# A nanobody against a bacterial response regulatory domain

A methionine, projecting from a helix that also carried acidic residues, was the landmark of this site. The target was a bacterial response regulatory domain-containing protein, and the binder was a nanobody, numbered here sequentially along its chain. Every structure and outcome below was computed, and none was measured.

Target: MHILLVCDDAERGELFAQALKYADALITMCASPDEANAVMERLRANVLVVELRTAHDRARFIAAVRALPSERGGHVPALVLTGSHDDDEALRAAGFQLHLTMPVRAVELCDAVAMLAREPAAWPRL

Starting nanobody: QVQLQESGGGLVQAGGSLRLSCAASGSISNDPPMGWYRQAPGKQREFVAISYRSVTQYAGSVKGRFTISRDNAKNTVYLQMNSLEPEDTAVYYCNVRDDGTQYWGQGTQVTVSA

Each mutant was built from the best design so far, called the working design, and compared with it. All swaps were in the nanobody.

## CDR2 and the helix around D111

The first mutant combined V55T, Y58P and A59V in CDR2. V55 had rested against target D111 and A112, Y58 had grazed D88, and A59 had no steady partner. Its predicted binding was judged worse. No reliable pose emerged, so the cause was unclear, although proline may have strained the backbone.

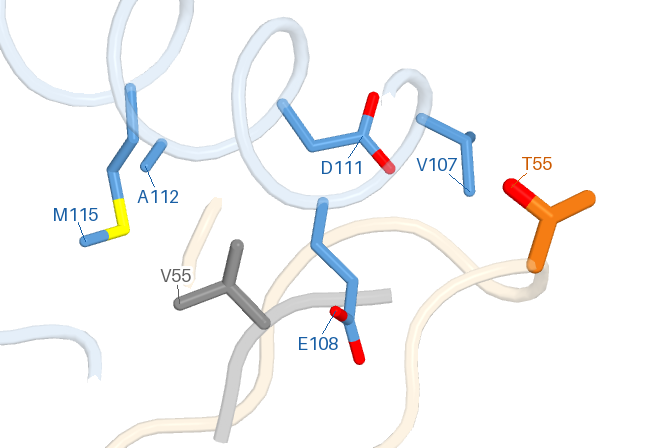
V55T overlaid on the earlier pose near target D111, A112 and M115, with the old side chain gray, the new one orange and target residues blue. Throughout, dashed lines are the polar contacts of just the one model drawn; the text counts only contacts that most of the models share.

Next came R53S with S54L. R53 had leaned on target D111, while S54 had touched E108 and hydrogen-bonded to D111 and the V107 backbone. Predicted affinity went down. The mutant could not be placed with confidence, but leucine lacks serine's hydroxyl, a plausible liability beside an aspartate.

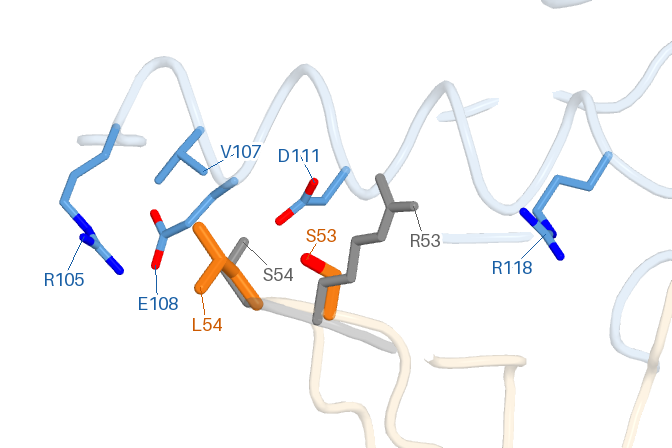
S54L and R53S overlaid on the earlier pose near target V107, E108 and D111.

P33V in CDR1 was paired with V55I. P33 had lain against target M115, and V55 against D111 and A112. This mutant outperformed the working design in predicted binding and replaced it. V33 only brushed M115 and R118, while I55 extended its reach to E108 and M115. Salt bridges also appeared from nanobody D31 to target R118 and from nanobody R53 to target D111. Neither swap could yet take the credit.

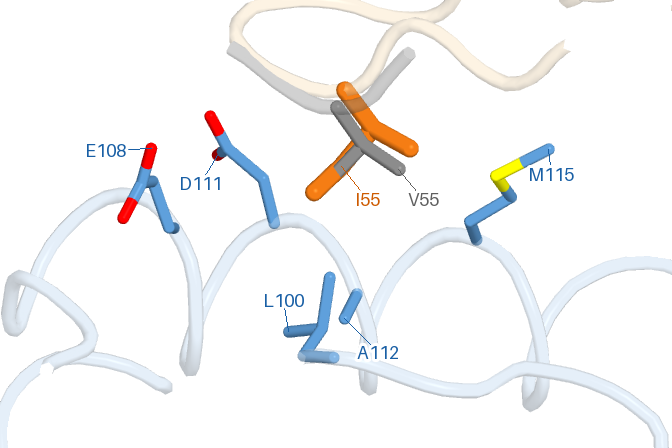
V55I beside target E108, D111, A112 and M115.

I55V then undid one of those swaps, shortening the side chain that spanned target E108, D111, A112 and M115. Its predicted binding was judged about equivalent, and I55 stayed. Valine retained only D111 and A112, which suggested that the extra reach mattered little and that P33V had supplied the earlier gain.

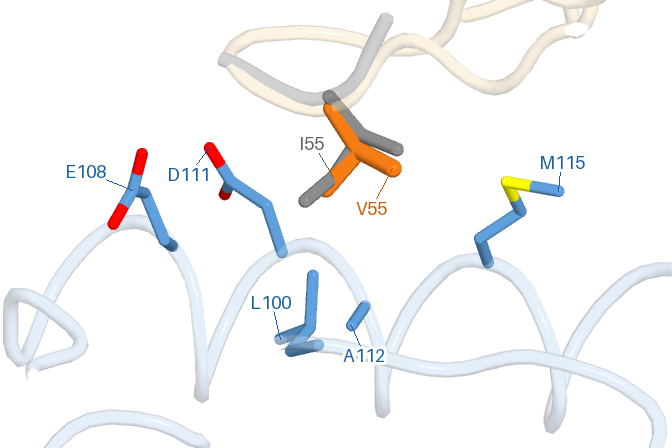
I55V beside target E108, D111, A112 and M115.

Y52W and S54N enlarged two CDR2 residues. Y52 had contacted target A114, M115 and R118, and S54 had hydrogen-bonded to D111. Predicted affinity fell sharply, and no trustworthy pose was found. Either larger side chain might have crowded the helix.

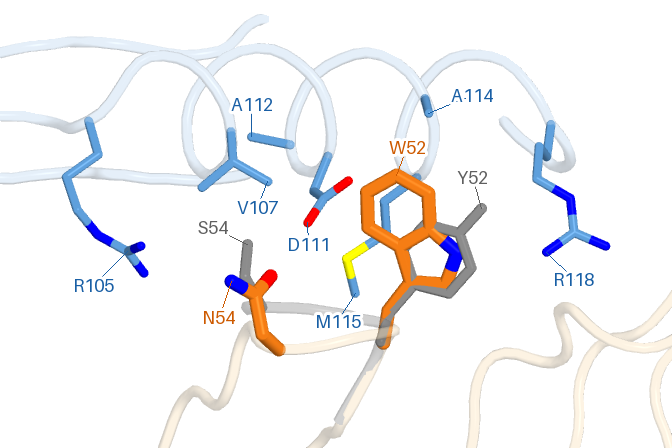
Y52W and S54N overlaid on the earlier pose near target D111, A114, M115 and R118.

## CDR3 at the rim and CDR2 at the center

Q102I changed a CDR3 residue that had only skimmed target A122. The mutant roughly matched the working design in predicted binding and was not kept. Isoleucine found no steady partner, so the added hydrophobic surface probably went unused.

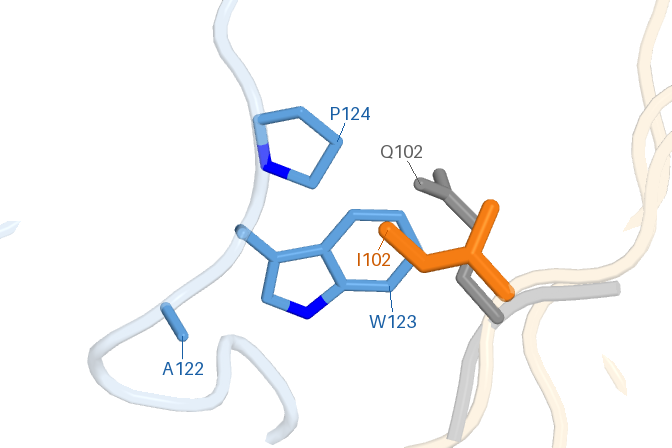
Q102I near target A122, W123 and P124.

R53K exchanged one positive residue for another where arginine had a salt bridge with target D111. Its predicted binding was judged worse. Lysine still touched D111, but the bridge was gone, as was the one from nanobody D31 to target R118. Charge alone seemed insufficient, perhaps because arginine's longer, forked end meets a carboxylate more easily.

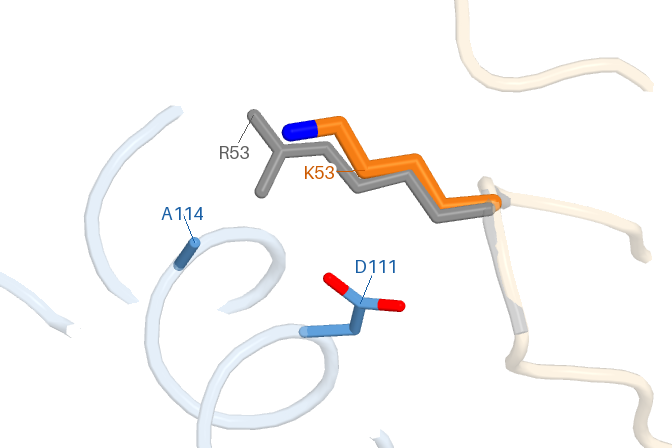
R53K beside target D111 and A114.

I50W introduced a large aromatic ring at a CDR2 position that had touched only target M115. Predicted affinity went up, and this became the working design. Tryptophan kept M115 and added L98, on a strand, and P124, in the C-terminal tail. Its broad face probably filled a hydrophobic space that isoleucine could not span.

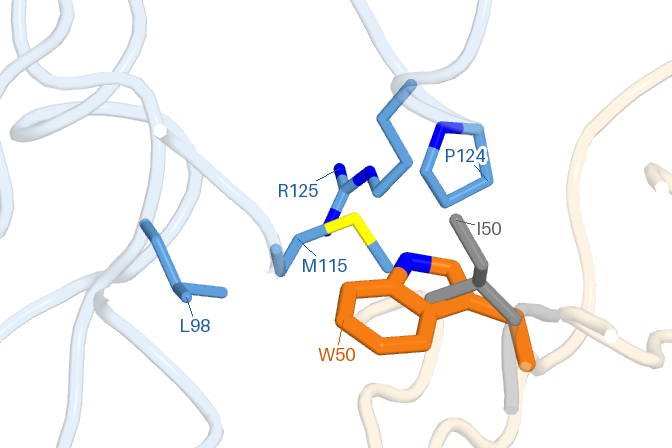
I50W among target L98, M115, P124 and R125.

Y52F removed the hydroxyl from a ring then resting on target A114 and M115. The mutant surpassed the working design in predicted binding and was carried forward. Phenylalanine kept those partners and also met R118, although nanobody R53 now lay close to that like charge. The hydroxyl may have been a burden in a largely nonpolar spot.

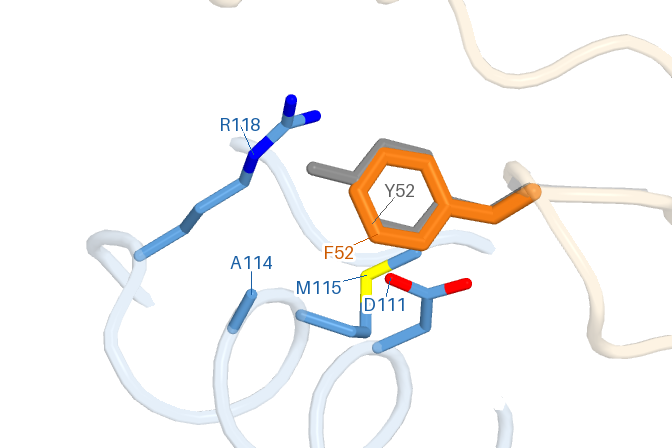
Y52F beside target A114, M115 and R118.

W50I restored isoleucine in this newer background, where W50 contacted target L98, M115, P124 and L126 and hydrogen-bonded to the R125 backbone. Its predicted binding was judged far worse. Isoleucine held only M115, and nanobody V33 lost P124 as well. Tested in both directions, tryptophan appeared to tie the target's tail to its helix and strand.

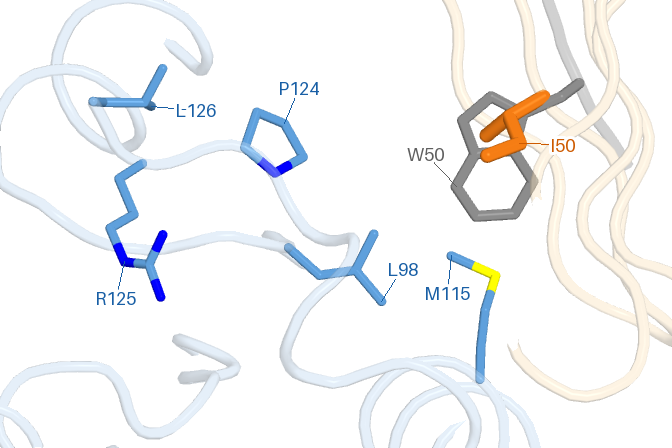
W50I among target L98, M115, P124, R125 and L126.

Q102H returned to CDR3, where glutamine now had no steady target contact. Predicted affinity dropped. Histidine just grazed target A122, while nanobody V33 lost P124 and I55 lost D111. The local contacts did not explain these distant changes.

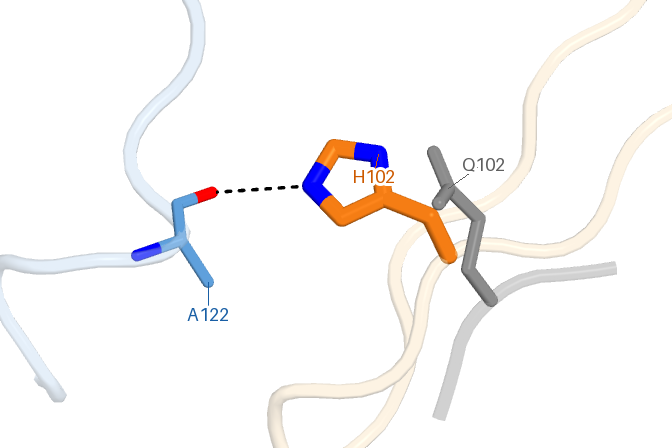
Q102H near target A122.

## CDR1 and CDR2 around M115 and R118

D31H, F52M and R53S were made together. D31 in CDR1 had formed a salt bridge and a backbone hydrogen bond with target R118, F52 had covered A114, M115 and R118, and R53 had paired with D111. The mutant fell far short of the working design in predicted binding and gave no dependable pose. Removing both charged partners along with the ring probably cost too much, but the shares could not be separated.

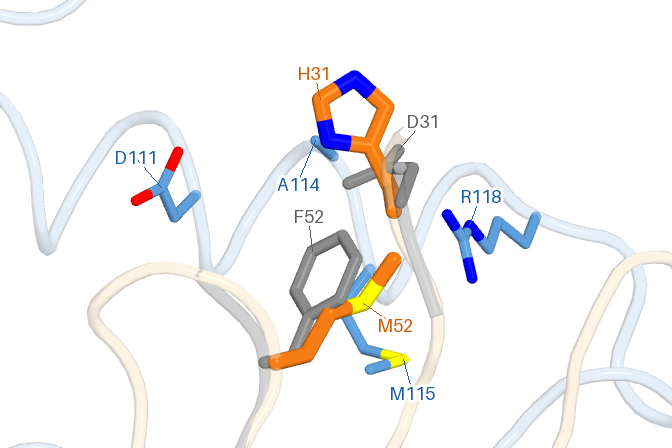
F52M and D31H overlaid on the earlier pose near target A114, M115 and R118.

Another mutant carried W50S, R53K and S54P. W50 had linked target L98 and M115 with the tail, R53 had bridged to D111, and S54 had hydrogen-bonded to D111 and the V107 backbone. Its predicted binding was judged far worse, with the pose left uncertain. Shrinking W50 and substituting K53 had each been unfavorable already, and proline, lacking both a hydroxyl and a backbone NH, likely compounded the loss.

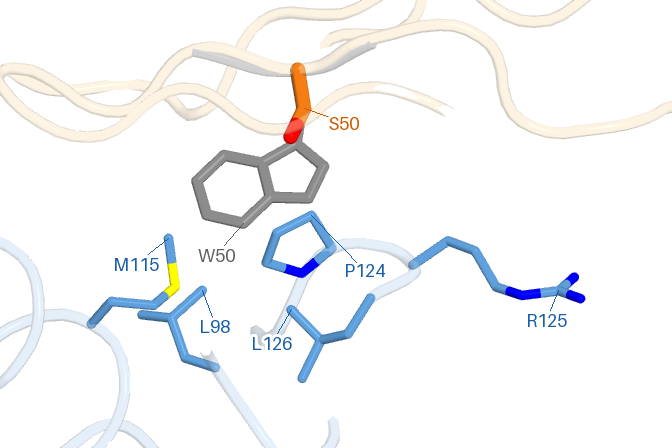
W50S overlaid on the earlier pose near target L98, M115 and P124.

V33P and I55V restored two starting residues. V33 had contacted target M115 and P124, and I55 had lain along E108, D111 and A112. Predicted affinity went down steeply. The pose shifted: P33 met R118 instead, nanobody D31 lost its salt bridge, and W50 left target L98. Because V55 kept the same partners and had been neutral earlier, proline was the likelier cause, perhaps by reshaping CDR1.

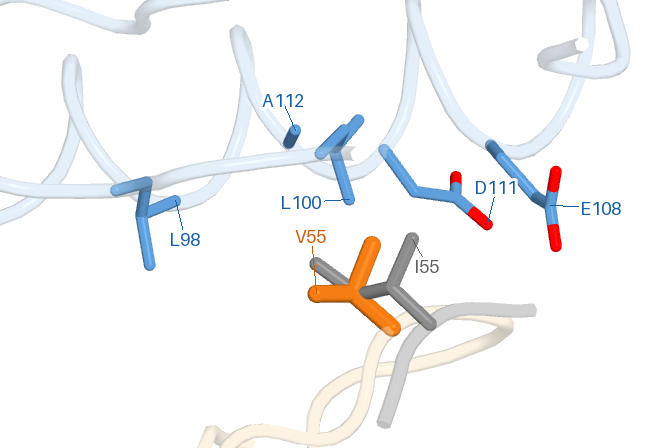
I55V beside target E108, D111 and A112.

## The tail near P124 and the helix near V107

P32N in CDR1 was combined with R97I and Q102H in CDR3. R97 had rested against target W123 and P124, while P32 and Q102 had no steady partners. The mutant outdid the working design in predicted binding and took its place. I97 contacted A122 and P124, H102 hydrogen-bonded to the A121 backbone, and N32 still made no steady contact. Isoleucine plausibly suited this nonpolar stretch, but no swap was isolated in this background. Since Q102H alone had been unfavorable, any benefit from it presumably depended on its companions.

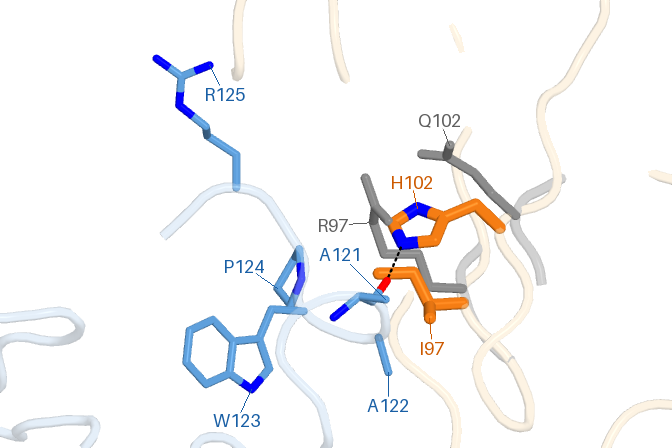
R97I and Q102H beside target A121, A122 and P124.

F52Y was paired with S54I. F52 had contacted target A114, M115 and R118, while S54 had hydrogen-bonded to D111 and the backbones of V107 and E108. Its predicted binding was judged far worse. Y52 lost R118, and I54 still touched V107 and E108 but kept only its backbone hydrogen bond to D111. Nanobody V33 and Y37 also lost their hold on the tail. Both swaps probably contributed, since tyrosine had already trailed phenylalanine and isoleucine has no hydroxyl to offer.

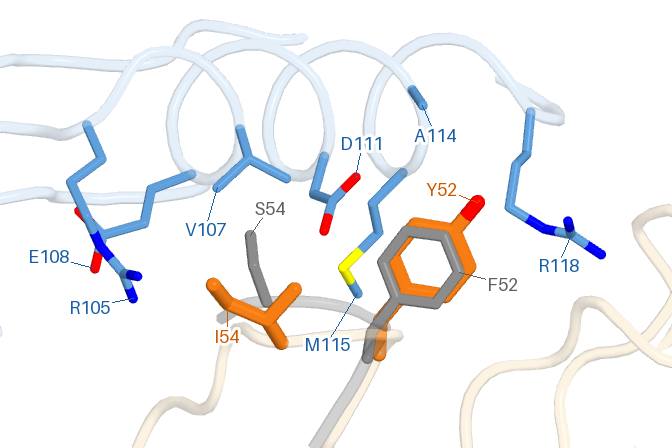
S54I and F52Y beside target V107, E108, D111, M115 and R118.

## The whole interface

The best design carried P32N, P33V, I50W, Y52F, V55I, R97I and Q102H. Its modelled interface was confident, and its predicted binding was far better than that of the starting nanobody.

Final nanobody: QVQLQESGGGLVQAGGSLRLSCAASGSISNDNVMGWYRQAPGKQREFVAWSFRSITQYAGSVKGRFTISRDNAKNTVYLQMNSLEPEDTAVYYCNVIDDGTHYWGQGTQVTVSA

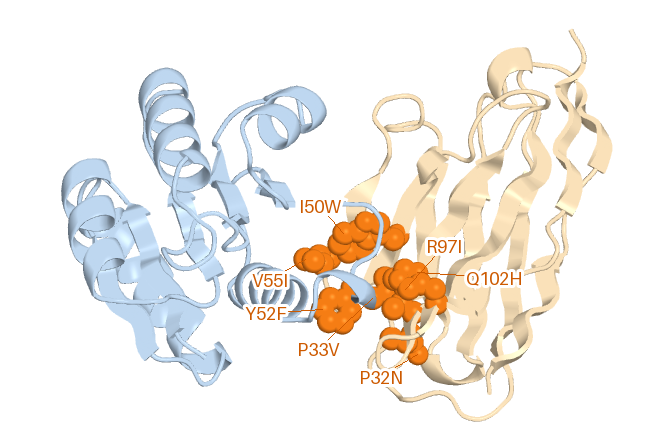
The final complex, with the target pale blue, the nanobody pale orange and side chains that differ from the start as orange spheres.

The predictions favored a hydrophobic center around target M115. The clearest preferences were tryptophan at nanobody position 50, reaching target L98 and P124, and phenylalanine rather than tyrosine at 52. Valine appeared preferable to proline at 33, while 55 accepted valine or isoleucine when tested alone. I97 and H102 were supported only together with N32.

Around that center, the predictions favored specific polar partners: nanobody R53 for target D111, D31 for R118, and the small S54 for D111 and the nearby helix backbone. Every mutant that replaced S54 or D31 fared worse, though always with other swaps present. The changes to avoid, on this computed evidence, were shrinking W50, returning proline to 33, substituting even lysine for R53, and giving up the hydroxyl of S54 or the charge of D31.